Nanobody variants against a bacterial abortive phage infection protein

The target is a bacterial abortive phage infection protein: MNEEKMINEVLDKLKNGEISEYYVSKDKFLSFRSVLVKRPDFKHFRGIAQRGGDVIYRYLETPRS

The starting nanobody, numbered sequentially along its chain, is: EVQLVESGGGLVQPGGSLRLSCAASGRTSSLFLAGWFRQAPGQEREFVALIVLSDGRTDYSDSAKGRFTISRDNAKNTVYLQMNSLKPEDTGVYFCAADGADDLYLGYWGQGTQVTVSS

Predicted complex (target, then binder):
Amino acid sequence: MNEEKMINEVLDKLKNGEISEYYVSKDKFLSFRSVLVKRPDFKHFRGIAQRGGDVIYRYLETPRS
Amino acid sequence: EVQLVESGGGLVQPGGSLRLSCAASGRTSSLFLAGWFRQAPGQEREFVALIVLSDGRTDYSDSAKGRFTISRDNAKNTVYLQMNSLKPEDTGVYFCAADGADDLYLGYWGQGTQVTVSS
Repeated sequence: MNEEKMINEVLDKLKNGEISEYYVSKDKFLSFRSVLVKRPDFKHFRGIAQRGGDVIYRYLETPRS
Repeated sequence: EVQLVESGGGLVQPGGSLRLSCAASGRTSSLFLAGWFRQAPGQEREFVALIVLSDGRTDYSDSAKGRFTISRDNAKNTVYLQMNSLKPEDTGVYFCAADGADDLYLGYWGQGTQVTVSS
């Protein structure tokens, strides 16, 4: 399975409300982000860095400018 | 609440080197990511390099790998881009960008510094 395809499927689930949050481990953050920032809806996704470098993502209906 | 100021740009011959600096001021303790982007006239802004400020992990564009190095000095709230083996294709305005830990969305940007690679 293509990692980029898997990441986009997760982001689509956040967007459609199927999941409310997605936890990205420290080791996968940079690769996850590299796919996310290419999306037209990138500014809808809020990433919150945790102590230790893990990141939690949520989808916002109002994008950040 | 965070201001970024780039410096170190200039005119350099092909094959030359430049070191860019990005000084952060304001609420810098909240910053988690910093990076460099560039834009040539008539082109879209493109990713160059980024660094996770807490642990030093880095990522590079394909065009930067092997030639450019991003680094940080957290005590000075400064991020650097060492650019070696410069090519005319590297010409453009280089922007520093940063994100706070509570919202990773490319929210803070500097005004840019011009890099020109020409014989």

All structures and binding effects described here are computed, with none measured in the laboratory.

1. What does A101Y do in the binder's CDR3, where A101 forms a backbone hydrogen bond with target A49? Computed binding goes up, and this variant becomes the current lead. Tyrosine keeps the bond and lies against target A49, Q50 and R51. Its ring probably covers surface that a methyl group cannot reach, outweighing a lost salt bridge between binder D55 and target K26.

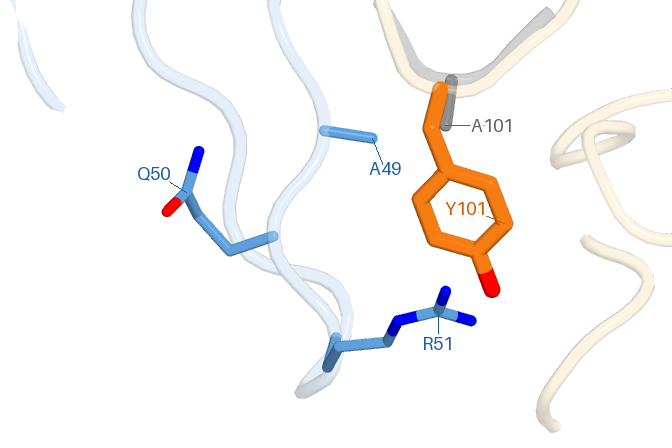
A101Y near target A49, Q50 and R51, with the old side chain gray, the new one orange and target residues blue. Throughout, dashed lines are the polar contacts of just the one model drawn; the text follows the consensus of the predictions, so the two can differ.

2. How does L104A fare, given that this CDR3 leucine rests on target F29, G47 and V55 and bonds to the G47 backbone? It is expected to reduce affinity greatly. No reliable binding arrangement emerges, plausibly because alanine is too short to fill this hydrophobic patch.

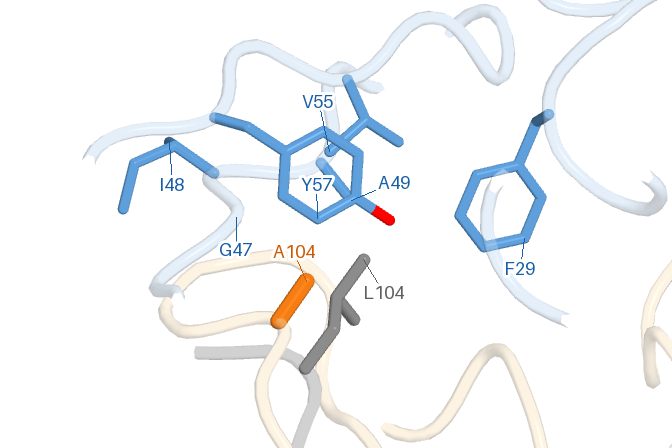
L104A with target F29, G47, A49 and V55.

3. What follows from T58S/Y105R, when T58 in CDR2 only grazes target L30 and Y105 in CDR3 leans on target R64? Predicted binding is improved, and both replacements enter the current lead. S58 remains peripheral, while R105 hydrogen-bonds to the target's K43 backbone and lies along K43, F45, R46 and R64. Binder D55 regains target K26, and at target R33, binder L104 gains a backbone hydrogen bond as L33 loses contact. Arginine's reach may outweigh repulsion from the nearby target arginines, though neither replacement is tested alone.

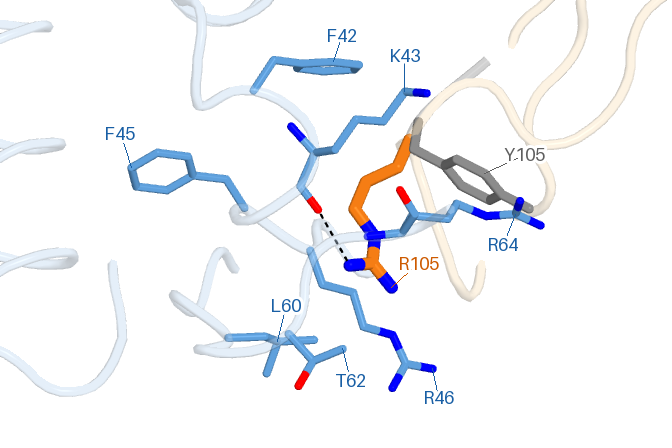
Y105R among target K43, F45, R46 and R64.

4. What is the effect of Y101L/D103N? Binder Y101 bonds to and rests on target A49, while D103 in CDR3 touches target R46 and forms a salt bridge with R64. The pair is computed to be highly unfavorable. The model cannot place the binder with confidence. Neutral asparagine gives up the charge pairing and leucine lacks the ring, so either could be responsible.

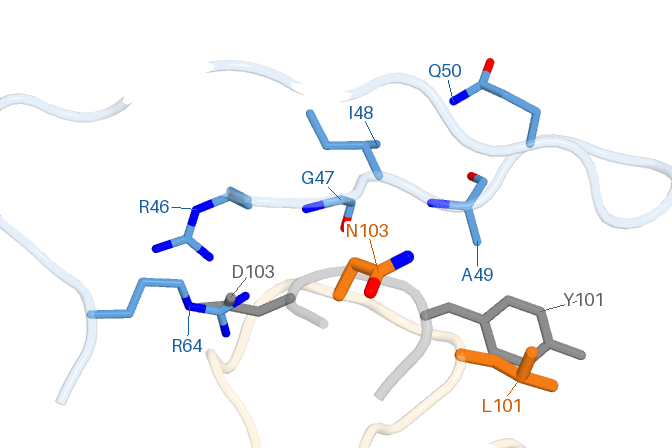
Y101L/D103N near target R46, A49, Q50 and R64.

5. How does Y101T/R105W compare, replacing the binder's tyrosine on target A49 and its arginine along target K43, F45, R46 and R64? Computed binding goes down sharply. With no dependable complex to inspect, the cause is uncertain, but threonine covers less surface and rigid tryptophan may be unable to mimic arginine's bond to the K43 backbone.

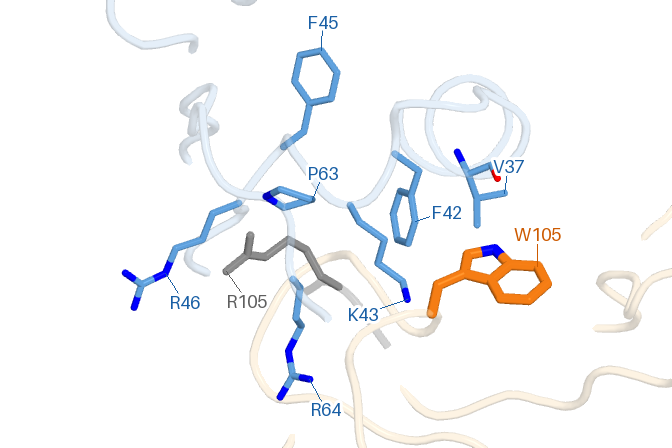
R105W, laid onto the earlier design's pose, with target K43, F45, R46 and R64.

6. What happens with D59G/L106F, where D59 in CDR2 brushes target L30 and S34, and L106 in CDR3 sits against target F42? The combination is predicted to be strongly deleterious. G59 only skims L30, and F106 trades F42 for target R33. Binder L33 and L50 also meet R33, while the D55 salt bridge to target K26 disappears. The larger ring may disturb the fit, or glycine may loosen CDR2.

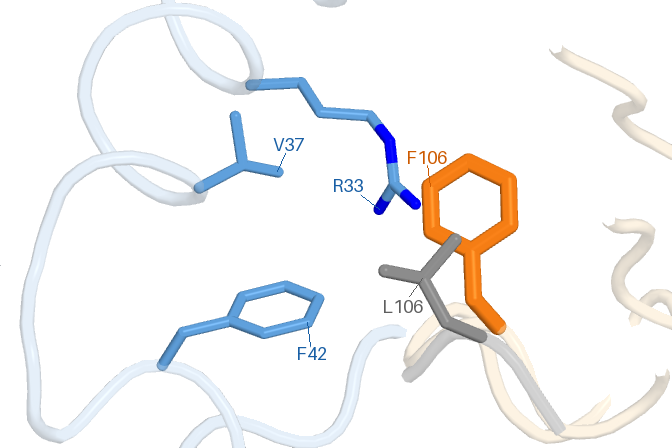
L106F beside target R33, V37 and F42.

7. What does D99H do to a CDR3 aspartate that forms a salt bridge with target R33? Predicted binding is greatly reduced. Histidine finds no stable partner and the binder shifts, losing the bonds from its D55, D103 and L104 to target K26, R64 and R33, respectively. Beyond the change in charge, the bulkier ring may fit poorly at the base of the loop.

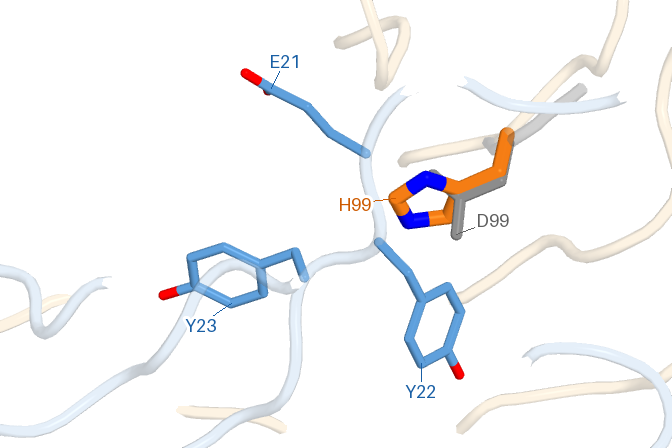
D99H, with the old binder laid onto the new pose, near target E21, Y22 and Y23.

8. How does Y101V perform in place of the binder's tyrosine, which touches target A49 and bonds to its backbone? It is expected to reduce affinity. Valine retains both interactions, so the contacts do not explain the decline. A broad ring may simply cover this edge of the site better than a short, branched side chain.

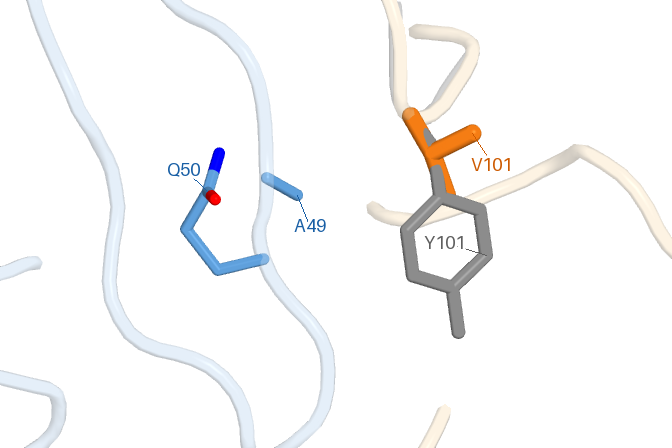
Y101V next to target A49 and Q50.

9. What comes of D59N/L106F, which replaces the binder's aspartate at the fringe of target L30 and S34 and its leucine on target F42? Computed binding goes down steeply. N59 settles on L30, F106 touches both R33 and F42, and binder L33 reaches R33, but binder D55 again loses target K26. Phenylalanine is a suspect common to this variant and variant 6, although both also remove the binder's charge at 59.

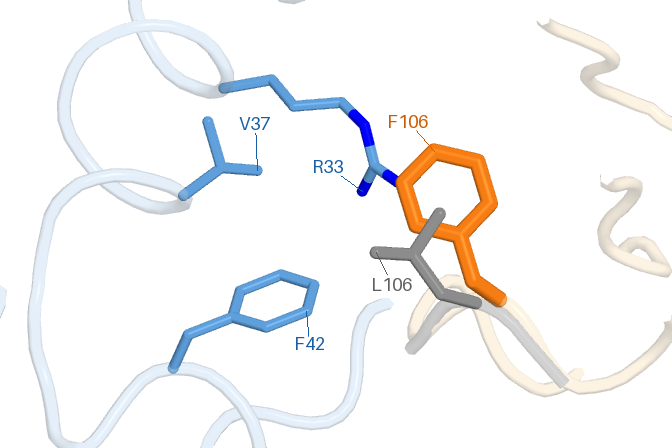
L106F with target R33, V37 and F42.

10. What does L104A do in the current lead, where the binder's leucine has a backbone hydrogen bond to target R33 as well as its contacts with F29, G47 and V55? It is computed to be very unfavorable. As in variant 2, no credible complex results. Alanine has the same backbone groups, so the leucine side chain probably anchors the loop and positions those bonds.

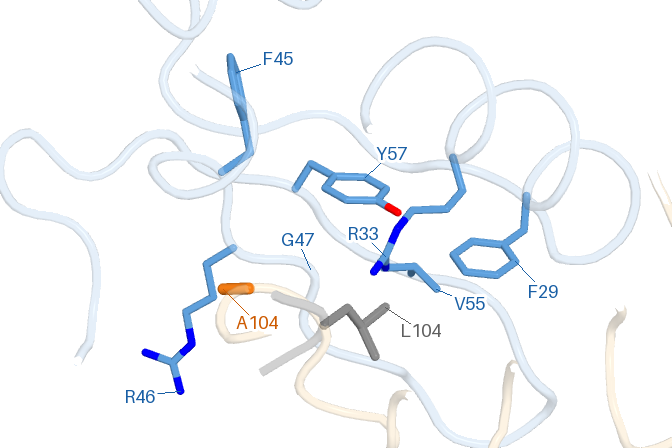
L104A among target F29, R33, G47 and V55.

11. What is the result of Y101W/D103Y, given that binder Y101 rests on target A49, and D103 touches target R46 and pairs with R64? Predicted binding is reduced by a wide margin. The binder's placement becomes uncertain. Two enlarged side chains may crowd the loop, and, as in variant 4, the negative charge facing the target arginines is gone.

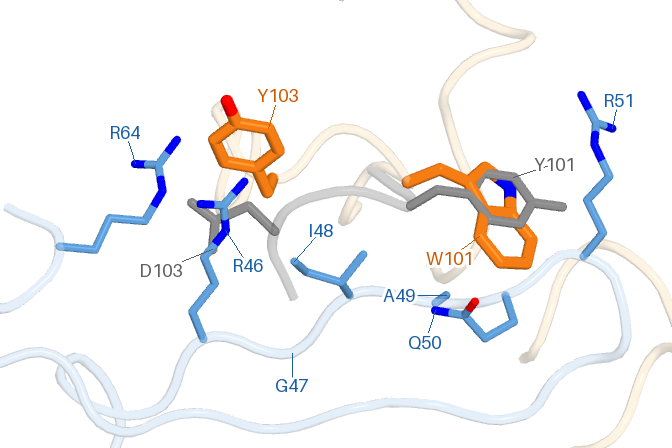
Y101W/D103Y, laid onto the earlier design's pose, near target R46, A49, R51 and R64.

12. How does R57V/Y101L fare, when R57 in CDR2 lies on target K26 and bonds to its backbone, and binder Y101 sits on target A49? The pair is expected to reduce affinity severely. The model yields no trustworthy arrangement. Valine cannot donate arginine's side-chain hydrogen bonds, but Y101L is shared with variant 4 and may also contribute.

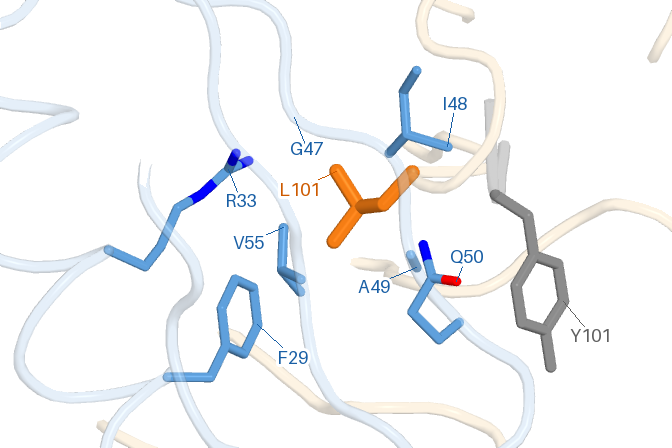
Y101L, laid onto the earlier design's pose, with target G47, I48, A49 and Q50.

13. What follows from F32Y/D99S, where F32 in CDR1 contacts target F29, A49, G53 and V55, and binder D99 pairs with target R33? The pair is predicted to be beneficial, and both replacements join the current lead. Of those contacts, Y32 keeps only A49, and S99 has no steady partner. Binder L50 gains target R33, but Y101 stops resting on target A49, L104 loses its bond to R33, and L106 leaves target F42. These contacts do not account for the gain. The D99 salt bridge is evidently dispensable here, which suggests that bulk was the difficulty with histidine.

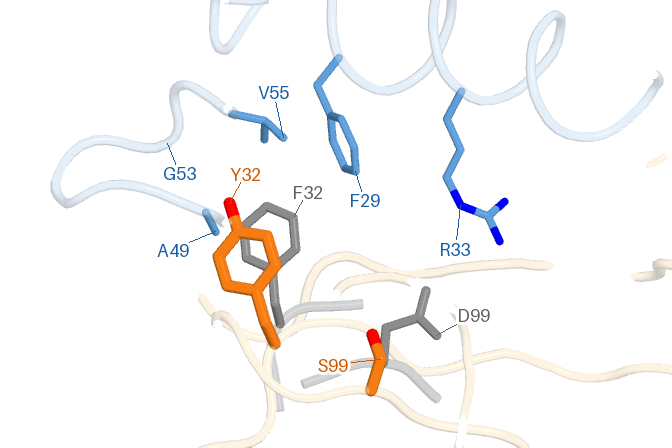
F32Y/D99S with target F29, R33, A49, G53 and V55.

14. What does V52A/R105T do? V52 in CDR2 touches target F29, while binder R105 spans target K43, F45, R46 and R64, with hydrogen bonds involving the backbone at K43 and R64. Computed binding goes down a long way. No convincing complex is found. Both side chains are shortened, so support may be lost on two parts of the target at once.

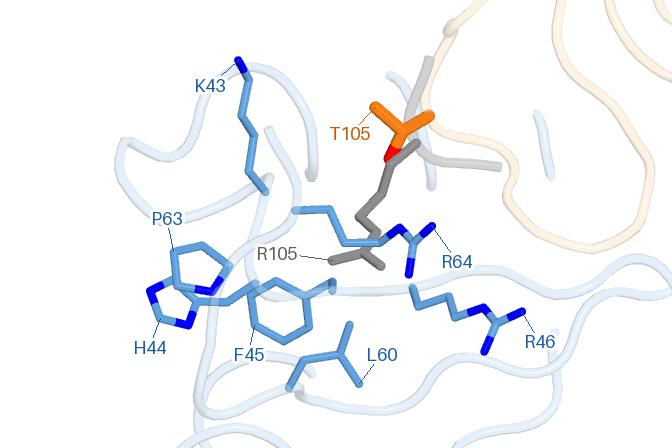
R105T near target K43, F45, R46 and R64.

15. How does D102S/R105S compare, when D102 in CDR3 has a backbone hydrogen bond to target R46 and binder R105 stretches from target K43 to R64? It is computed to be strongly unfavorable. S102 preserves the bond, but S105 merely grazes R64, and binder D103 no longer rests on R46. Serine is probably too short at 105, though losing the negative charge at 102 could also matter.

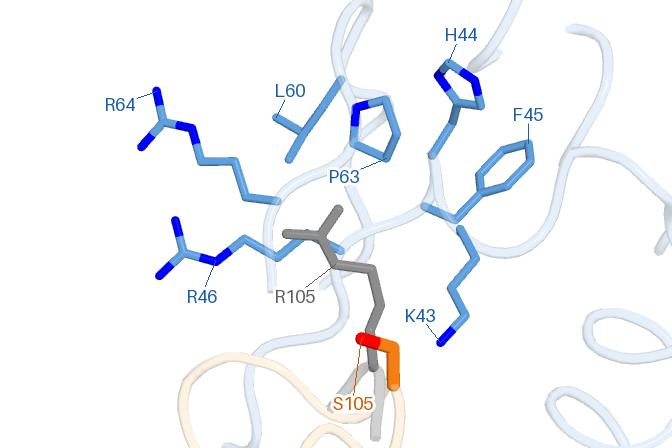
R105S beside target K43, F45, R46 and R64.

16. What happens with L33R/L104V, given that L33 in CDR1 touches target F29, and binder L104 covers target F29, G47, A49 and V55? Predicted binding is drastically reduced. The binder cannot be positioned reliably. Arginine brings charge to a hydrophobic surface near target R33, and valine has less reach than leucine, so both are plausible causes.

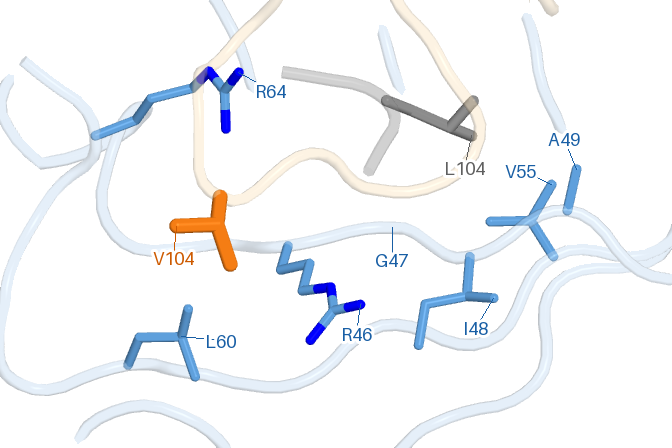
L104V, laid onto the earlier design's pose, with target G47, I48, A49 and V55.

17. What is the effect of D102N/R105V on the binder's aspartate bonded to target R46 and its arginine along target K43, F45, R46 and R64? The pair is predicted to be deleterious, though less so than variant 15. N102 keeps the backbone bond, and V105 touches K43 and R64 without hydrogen bonding. Binder Y32 gains target F29 and a bond to the G53 backbone, and V52 gains target L30, while D55 loses target K26 and D103 leaves R46. Valine may recover some of arginine's packing that serine cannot, although position 102 differs too.

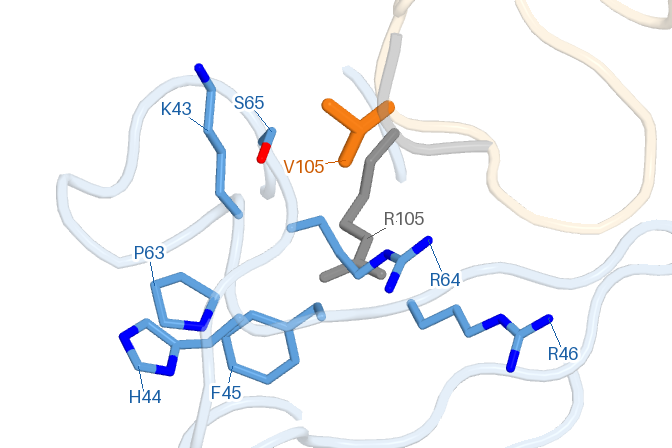
R105V with target K43, F45, R46 and R64.

18. How does D102V/L104V fare, replacing the binder's aspartate bonded to target R46 and its leucine on target F29, G47, A49 and V55? Computed binding goes down heavily. The predicted placement is unreliable. L104V is not isolated here or in variant 16, but both results agree with the alanine variants in suggesting that this patch needs leucine's length.

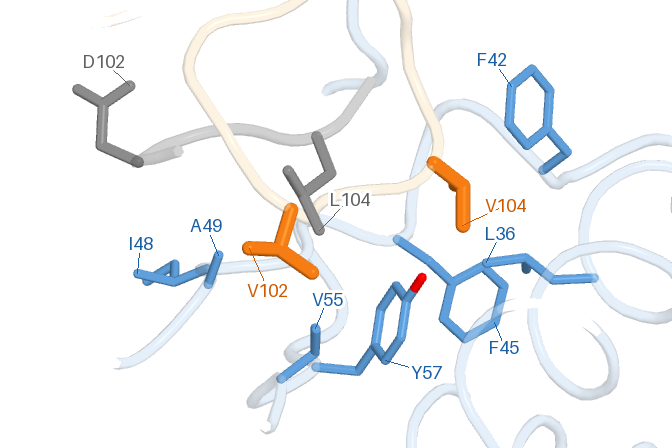
D102V/L104V, laid onto the earlier design's pose, near target F45, I48, A49 and V55.

19. What does R57Y do to the binder's arginine, which lies against target K26 and bonds to its backbone? It is expected to reduce affinity greatly. The tyrosine bonds instead to the target's D27 backbone and rests on L30, while binder D59 gains L30 and Y101 regains target A49. These additions apparently cannot replace arginine's hold on K26, which may depend on a long, flexible side chain.

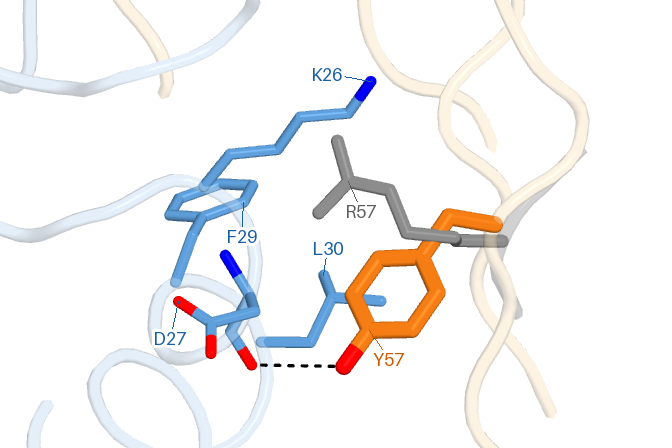
R57Y near target K26, D27, F29 and L30.

The best design overall is variant 13, carrying F32Y/T58S/D99S/Y101 in place of the starting residues, together with R105. Written in full, its replacements are F32Y/T58S/D99S/A101Y/Y105R. Its interface is modelled with confidence, and its predicted binding is much improved over the start.

Its sequence is: EVQLVESGGGLVQPGGSLRLSCAASGRTSSLYLAGWFRQAPGQEREFVALIVLSDGRSDYSDSAKGRFTISRDNAKNTVYLQMNSLKPEDTGVYFCAASGYDDLRLGYWGQGTQVTVSS

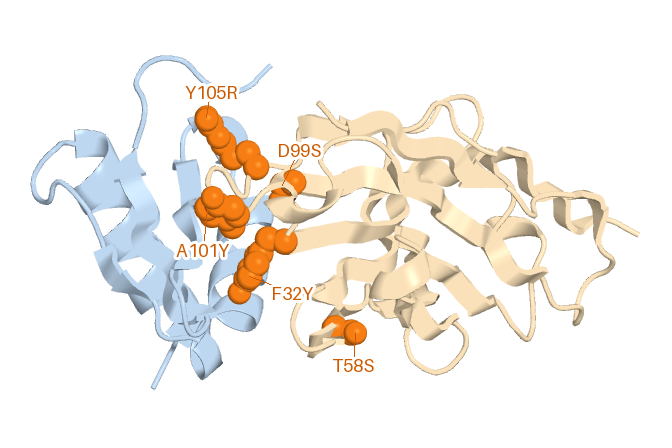
The final complex, with the target pale blue, the binder pale orange and side chains that differ from the start as orange spheres.

The predictions favor a binder whose CDR3 runs along the target strand from F45 to A49, with backbone hydrogen bonds from positions 101, 102 and 104. The clearest preference is for leucine at 104, filling the patch formed by target F29, G47, A49 and V55. Tyrosine is preferred at 101 over alanine or valine. Evidence from paired replacements favors aspartates at 102 and 103, facing target R46 and R64, and a long arginine at 105 that reaches the target's K43 backbone.

On the target's helical side, the predictions favor arginine at binder position 57 against K26, with D55 supplying a salt bridge. Hydrophobic binder residues L33, V52 and L50 cover target F29 and R33, and Y32 touches target A49, in a design with a small serine at 99.

The changes to avoid, by these predictions, are shortening binder residue 104, histidine at 99 and tyrosine at 57. Shortening 105, removing the charge at 103 and placing phenylalanine at 106 also look risky, though each is seen only alongside another replacement. Extra contacts alone are a poor guide, since several variants gain them while computed binding goes down.